# Mutating a nanobody against a ChrR-like cupin protein

The target was a ChrR-like cupin domain-containing protein from Bacillales.

Target sequence: METENKHKLIKWEEMNWEPGIYENTEMSYLYEDEQGRLCFLVKLHPGSFIPMHDHPRREFAYLIKGDLILNENEVMKEGDFLTAGLAESHDVRTENGALLYVFIDYHVIRQRIVEIETTS

Starting nanobody, numbered sequentially along the chain: QVQLVESGGGMVQPGGSLRLSCAASGFTFGNYPMSWVRRAPGKGPEWVSTISILGSYKDYADSVKGRFTISRDNAKNTLYLQMNSLKPEDTALYYCAKSKGFDIDELDYWGQGTQVTVSS

Structure prediction before any mutation:
């Protein structure tokens, strides 16, 4: 039985940075597969604020550099790990900037309900 | 201002093929999962397909699996739906829809739709 080595190495200088979802953030998407696993980096520039949000897919975050304030007073420091799932909401602030590694198991939920709003 | 403009609909015979396109503007397209939703005459909205941010993960409603293929081109800000082996029950107004964030079950914007009519 043959085994192929399909590892991927992405060098720092080859990473592509795009504007993130939130103001003053950038994202670099590193890996995504057919099972819905997603890895990316988030660069939060000084003064960034990510508004209160939920996590319908469990998110796993490792703080590479800087610090964050969650909600009003919970401090996440360099080297700390955070995970959040459904109904585990927070907002995020940084005064001095931060660099995060994020992993999301991007699983499609079978019970999908879609409403197209109609205005009366 | 988010804009999603669907095109490529039309009239085809059963067994025919169509390719829908959705041109996106007003947001960073590559940050969001995207979906196709359809509304058949006299029915509510039906989720058709979803594609992950980099296009590696794709999911489909059972009614279209094996016949429809979702794809995206992030460099062109365009979402696609290749529809093969079309059936009369595929007749619907097809909408391109943007996820609010990483939660593909929450759609916050969609276009005016493009009509697909499959007549025997």
């Amino acid at each position: 039985m043959e085994t192929e080595n399909k590892h991927k190495l992405i060098k720092w200088e080859e990473m592509n940075w795009e504007p993130g979802i939130y103001e003053n953030t950038e994202m670099s998407y590193l890996y995504e597969d057919e099972q819905g696993r997603l890895c990316f980096l988030v660069k939060l520039h000084p003064g960034s604020f990510i508004p209160m949000h939920d996590h319908p897919r469990r998110e796993f975050a490792y703080l590479i550099k800087g610090d964050l304030i969650l909600n009003e007073n919970e401090v996440m420091k360099e080297g700390d790990f955070l995970t959040a799932g459904l109904a585990e909401s927070h907002d995020v602030r940084t005064e001095n900037g931060a660099l995060l590694y994020v992993f999301i198991d991007y699983h499609v939920i079978r019970q999908r309900i879609v409403e197209i709003e109609t205005t009366s | 201002q988010v804009q999603l403009v669907e095109s490529g609909g039309g009239m085809v015979q059963p067994g025919g093929s169509l390719r829908l396109s959705c041109a996106a503007s007003g947001f960073t397209f590559g940050n969001y999962p995207m979906s196709w939703v359809r509304r058949a005459p006299g029915k509510g909205p039906e989720w058709v397909s979803t594609i992950s941010i980099l296009g590696s993960y794709k999911d489909y409603a059972d009614s279209v699996k094996g016949r429809f293929t979702i794809s995206r081109d992030n460099a062109k800000n365009t979402l696609y739906l290749q529809m093969n082996s079309l059936k009369p029950e595929d007749t619907a107004l097809y909408y391109c829809a943007k996820s609010k964030g990483f939660d593909i079950d929450e759609l916050d914007y969609w276009g005016q739709g493009t009509q697909v009519t499959v007549s025997s």

Every structure and every effect on binding described here came from computation, not from measurement.

1. G30I, in CDR1, was predicted to strengthen binding relative to the starting nanobody. Gly30 had only grazed the target's Tyr29, whereas isoleucine packed against both that strand residue and Glu18 in a target loop. The branched hydrocarbon probably covered surface that glycine, with no side chain, had left open. Although the binder's Ser52 lost its contact with target Tyr106, this mutant became the reference, the design on which further mutations were made and against which they were judged.

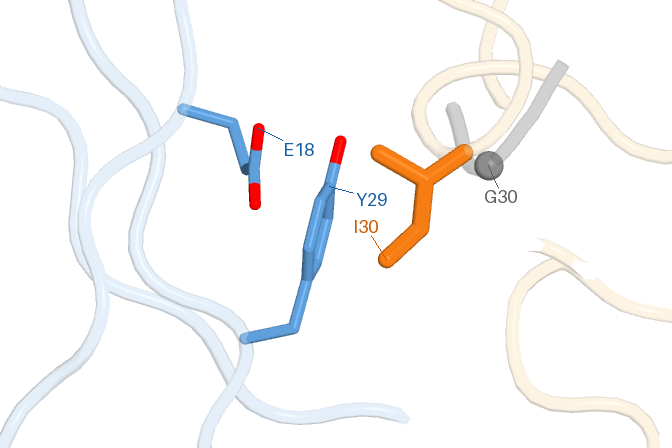
G30I, with the old residue in gray, the new one in orange, and target Glu18 and Tyr29 in blue. These views use one predicted model apiece and draw its polar contacts as dashes; the discussion ignores those that don't recur across predictions.

2. I53K in CDR2, combined with F102Y in CDR3, scored far below the reference. Ile53 had rested on target Tyr29 and Leu38, while Phe102 lay in a largely nonpolar target patch that included Ile21, Met27 and Phe40. The mutant could not be placed reliably, so its contacts were unknown. Burying either a lysine charge or a tyrosine hydroxyl could have been costly, but the paired change did not separate the two. Neither was kept.

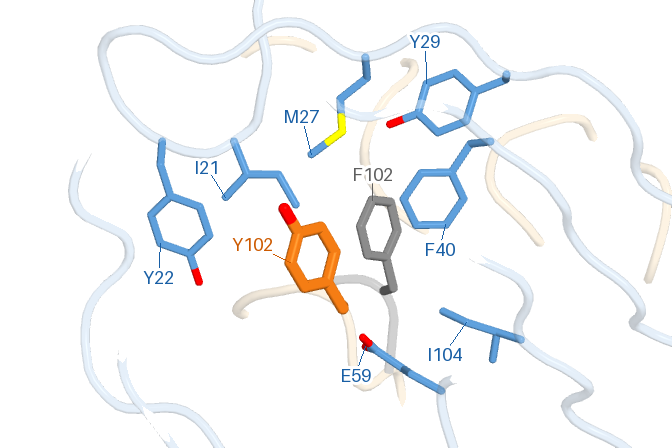
F102Y laid onto the reference pose, among target Ile21, Tyr22, Met27, Tyr29, Phe40, Glu59 and Ile104.

3. D105N, in CDR3, left predicted binding about the same. Asp105 had formed a salt bridge with the target's Arg57. The neutral amide gave that up, but packed on target Arg112 and hydrogen-bonded to the backbone of target Ile113. With other contacts also coming and going, the gains and losses appeared to cancel, and the reference retained aspartate.

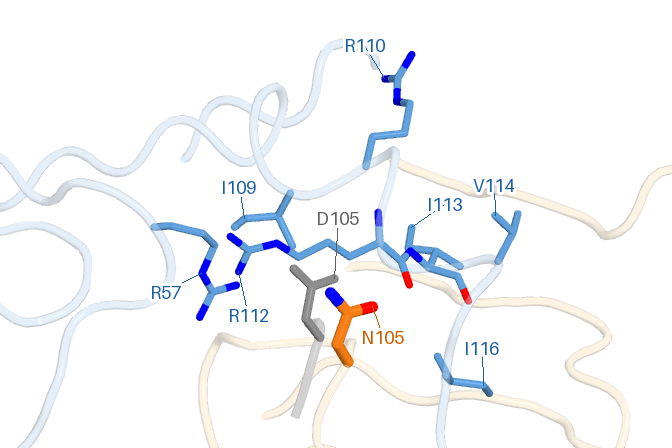
D105N with target Arg57, Arg110, Arg112 and Ile113.

4. The calculation disfavored the pairing of I30F in CDR1 with F102I in CDR3. Phe30 reached the same target residues as isoleucine, Glu18 and Tyr29, so its larger ring found no new partner. Ile102 still touched target Ile21 and Phe40, but lost the rest of the nonpolar patch and a backbone hydrogen bond to target Tyr106. Either side chain may have been a poorer shape for its site, and both mutations were dropped.

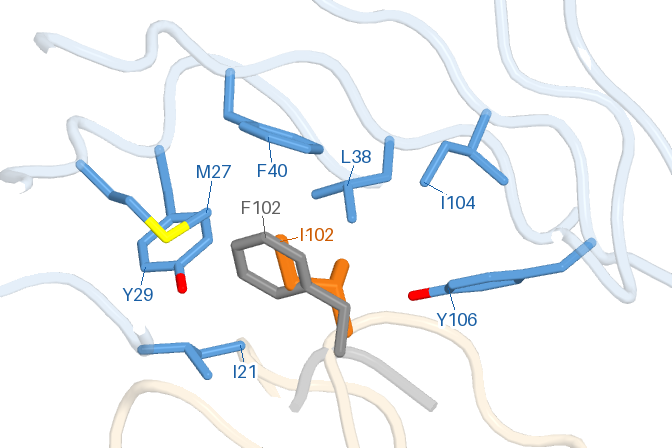
F102I with target Ile21, Met27, Tyr29, Leu38, Phe40, Ile104 and Tyr106.

5. L107I, in CDR3, scored level with the reference. Leucine had packed against target Ile116, which the differently branched isoleucine scarcely reached. Elsewhere, the binder's Ser52 regained its contact with target Tyr106. Either the packing at position 107 mattered little or the small gain offset its loss. Leucine stayed.

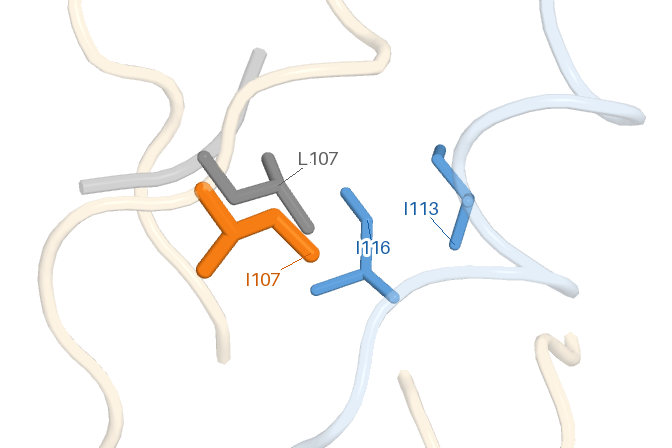
L107I beside target Ile113 and Ile116.

6. I53D, in CDR2, was predicted to weaken binding greatly. Ile53 had combined packing on target Tyr29 and Leu38 with a backbone hydrogen bond to target Glu32, and no dependable model of the complex emerged without it. A carboxylate would probably have been poorly solvated against those nonpolar groups and repelled by the glutamate. This single mutation, which was discarded, suggested that a charge at position 53 could also have sufficed to explain mutant 2.

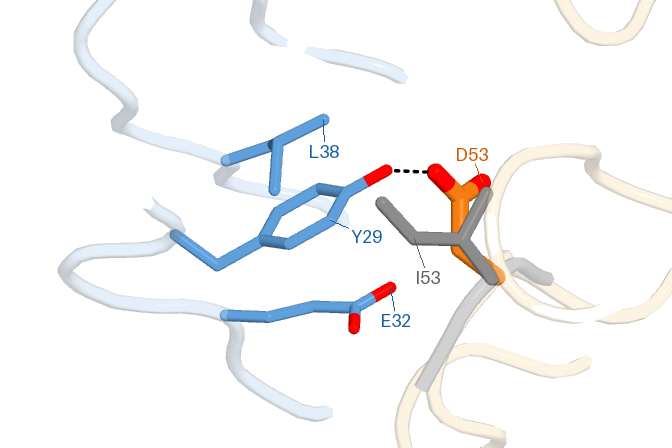
I53D with target Tyr29, Glu32 and Leu38.

7. F102P, in CDR3, made little difference to predicted binding. Proline touched only Ile21 of the target, giving up the broad packing of phenylalanine and the backbone hydrogen bond to target Tyr106. The contacts did not explain why so large a loss was tolerated. The result also cautioned against blaming mutant 4 simply on reduced packing at this position. Phe102 remained in the reference.

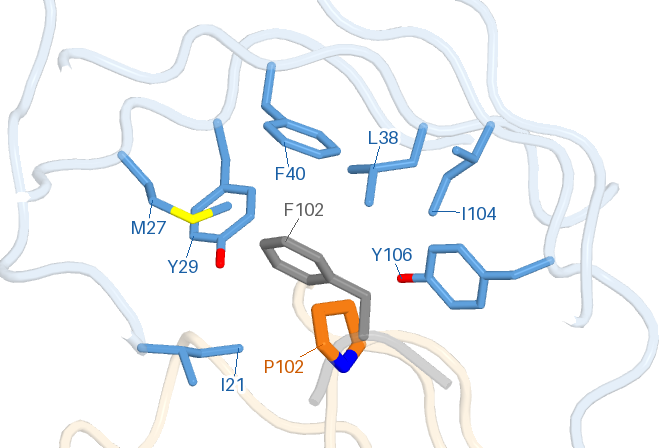
F102P with target Ile21, Met27, Tyr29, Leu38, Phe40, Ile104 and Tyr106.

8. P33W, in CDR1, scored above the reference. Proline had made only glancing contact with target Tyr106, while tryptophan packed on both Tyr106 and Val108 in the same target loop. The broad indole probably filled space that the small proline ring could not. Some packing by the binder's Tyr57 and Phe102 was lost in exchange. The new reference carried Ile30 and Trp33.

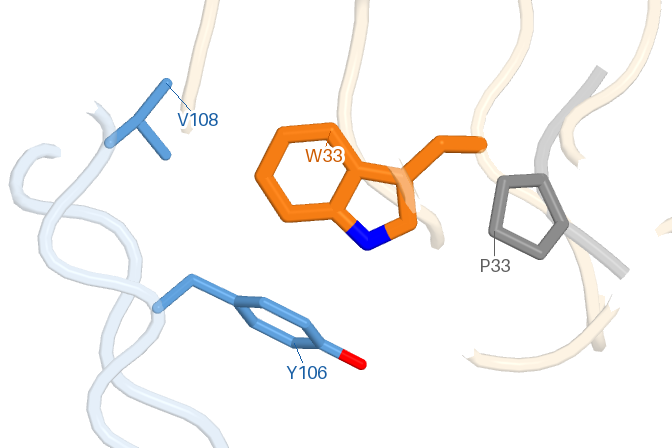
P33W beside target Tyr106 and Val108.

9. W33Y, at the same CDR1 position, was strongly disfavored by the calculation. Tyrosine kept the contact with target Tyr106 but not with Val108, and the nanobody shifted on the target. An aromatic ring alone was evidently not enough. The smaller phenol, with its polar tip, may have been unable to support the arrangement that the indole allowed. Trp33 was retained.

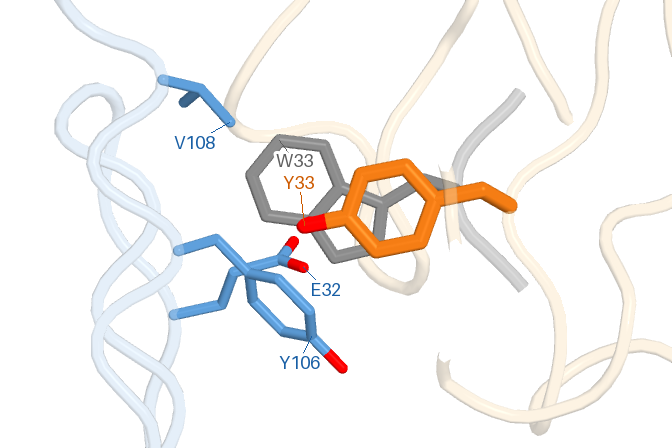
W33Y with target Glu32, Tyr106 and Val108.

10. I30G, a return to the original CDR1 residue, was predicted to weaken binding. Glycine lost the packing on target Glu18 and only brushed Tyr29. The binder's Thr28 picked up Glu18, but its Trp33, Ile53 and Tyr57 each lost some packing. The reversal agreed with mutant 1 and indicated that Ile30 still contributed alongside Trp33, so isoleucine stayed.

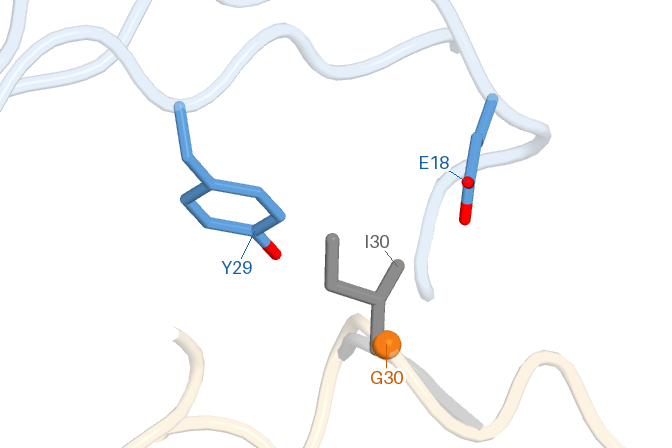
I30G beside target Glu18 and Tyr29.

11. G101L and D105Y, both in CDR3, together scored below the reference. Leu101 packed on target Ile21, which glycine had hardly reached. Tyr105 exchanged the salt bridge to target Arg57 for packing on target Arg112 and Ile113 and a hydrogen bond to the Ile109 backbone. The nanobody also moved, changing its framework and CDR2 contacts. The added bulk may have gained local contacts at the expense of overall fit, though neither mutation could be singled out. Both were set aside.

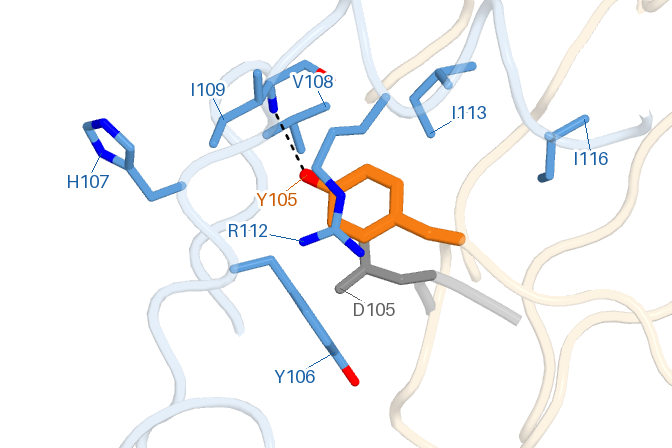
D105Y with the target loop containing Tyr106, Ile109, Arg112 and Ile113.

12. The calculation disfavored L54H, in CDR2. Histidine preserved leucine's packing on target Tyr29 and Glu32, as well as the backbone hydrogen bond to Glu32, so the local contacts offered no explanation. Farther away, the binder's Ile30 left target Tyr29, while its Trp33 and Tyr57 traded target Val108 for Ile109. The more polar ring may have altered how neighboring loops sat. Leu54 was kept.

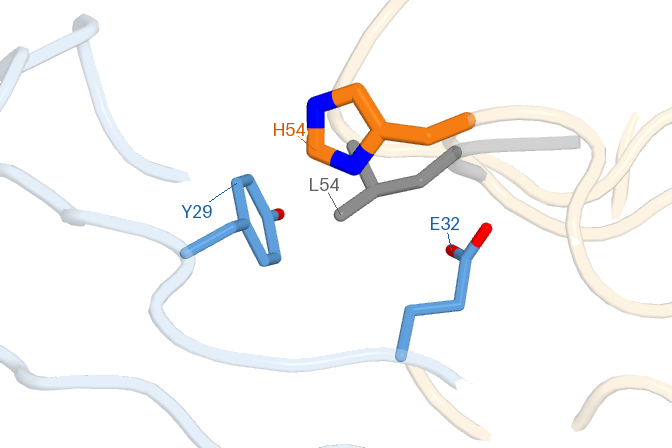
L54H beside target Tyr29 and Glu32.

13. I30V with W33Y, both in CDR1, was predicted to weaken binding sharply. The mutations shrank the side chains that had covered target Glu18 and Tyr29 at one site and Tyr106 and Val108 at the other. The modelled complex was too uncertain for new contacts to be read. Since W33Y alone had caused a large drop, it could have accounted for this one, leaving the effect of valine unknown. The reference was unchanged.

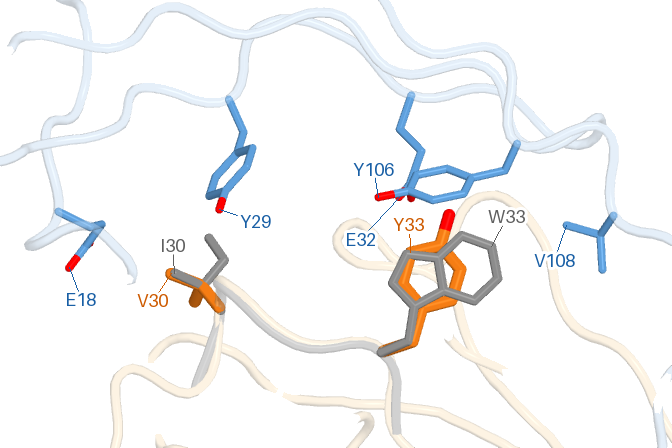
W33Y and I30V laid onto the reference pose, with target Glu18, Tyr29, Glu32, Tyr106 and Val108.

14. Y57V, in CDR2, was neither favored nor disfavored. Tyrosine had lain against target Glu34, Gln35 and Val108, whereas valine touched Glu34 and Ile109. The position therefore did not seem to require an aromatic ring. The binder's Trp33 also lost target Val108 without a net penalty, suggesting that this contact was not the main source of its benefit. Valine was not adopted.

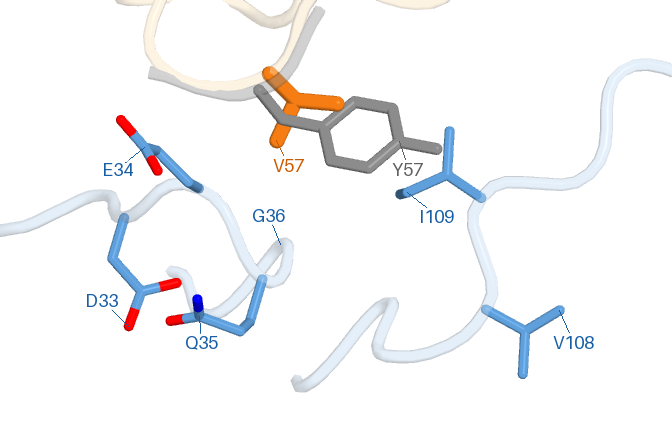
Y57V with target Glu34, Gln35, Val108 and Ile109.

15. S52D, in CDR2, scored far below the reference. The serine hydroxyl had hydrogen-bonded to target Glu32, and aspartate instead put a negative charge next to that carboxylate. The binder's Ser56 also lost its side-chain bond to the same group. Repulsion was the likely cause, especially because CDR2 wrapped closely around this glutamate and probably left the charges little room to separate. Ser52 stayed.

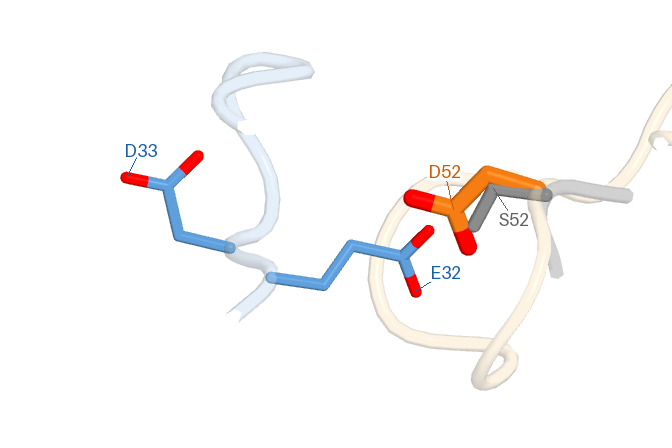
S52D beside target Glu32 and Asp33.

16. With Y109R, at the end of CDR3, predicted binding was essentially unchanged. Neither tyrosine nor arginine made a lasting contact with the target, so the added positive charge apparently had no partner to act on. The binder's Trp33 again lost target Val108 at no evident cost. The mutation was not carried forward.

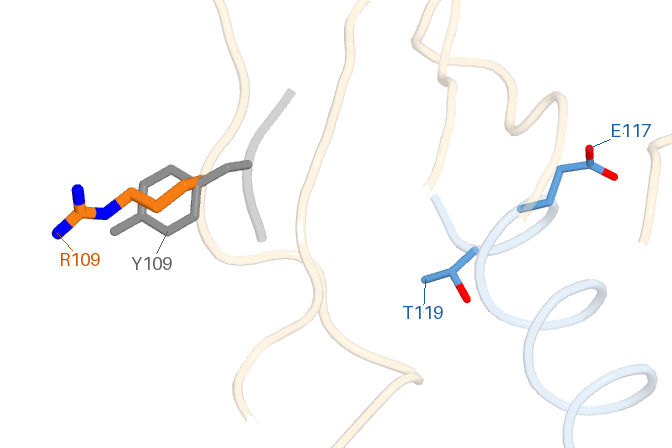
Y109R with target Glu117 and Thr119.

17. Y57R in CDR2, together with E106I in CDR3, was favored by the calculation. The binder's new Arg57 packed on target Glu34, Gln35, Gly36 and Ile109, and hydrogen-bonded to the backbones of target Gln35 and His107. Its long chain and hydrogen-donating tip seemed suited to bridging these loops. Ile106 packed on target Val114, a nonpolar partner, where glutamate had made no stable contact. Either mutation or both could have produced the gain, and both entered the reference.

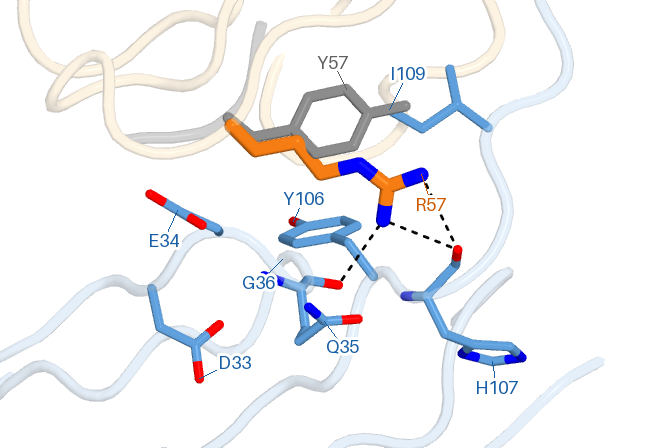
Y57R with target Glu34, Gln35, Gly36, His107 and Ile109.

18. S56A, in CDR2, scored about the same as the reference. Alanine lost the hydrogen bonds that the serine hydroxyl had made to target Glu32, but kept its own backbone bond to that residue and its packing on target Glu32 and Asp33. The hydroxyl thus appeared dispensable, which pointed further to charge repulsion as the problem in mutant 15. Serine was left in place.

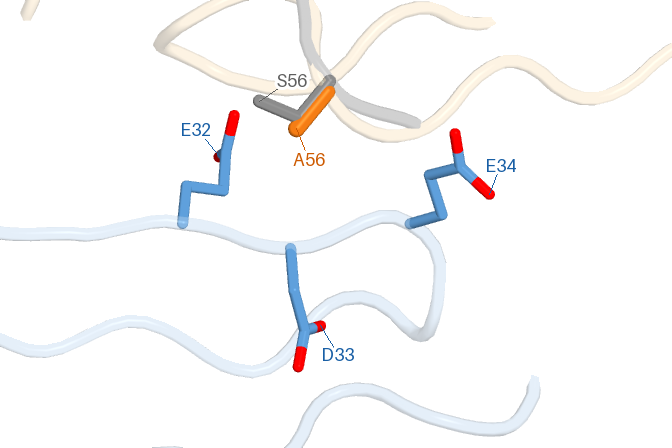
S56A with target Glu32, Asp33 and Glu34.

The best design overall was mutant 17, which carried G30I, P33W, Y57R and E106I. It scored far above the starting nanobody, and its interface was predicted with confidence.

Final sequence: QVQLVESGGGMVQPGGSLRLSCAASGFTFINYWMSWVRRAPGKGPEWVSTISILGSRKDYADSVKGRFTISRDNAKNTLYLQMNSLKPEDTALYYCAKSKGFDIDILDYWGQGTQVTVSS

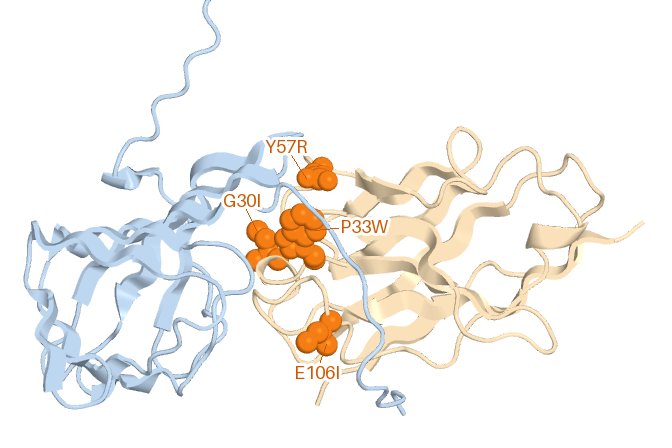
The whole final complex, with the target in pale blue, the binder in pale orange and the side chains that differ from the start as orange spheres.

Against this target, the predictions favored a binder that held Glu32 with neutral hydrogen-bond donors and covered the nearby surface with nonpolar side chains. In CDR2, the donors were Ser52 and the backbone of residues 53 to 56, with Ile53 and Leu54 packed on target Tyr29. In CDR1, the clearest gains came from isoleucine at position 30, over target Glu18 and Tyr29, and tryptophan at position 33, against target Tyr106. Arginine at binder position 57 and isoleucine at 106 were favored as a pair, reaching the target's loop backbones and Val114 respectively.

Some well-connected binder residues were less demanding than their contacts suggested: Phe102 tolerated proline, Asp105 asparagine and Ser56 alanine. The predictions argued most strongly against aspartate at binder position 52 or 53, near target Glu32, and against tyrosine at 33. They also disfavored glycine at 30 and histidine at 54. Lysine at 53, phenylalanine at 30, tyrosine or isoleucine at 102, and added bulk at 101 and 105 warranted caution, although each was disfavored only as part of a pair.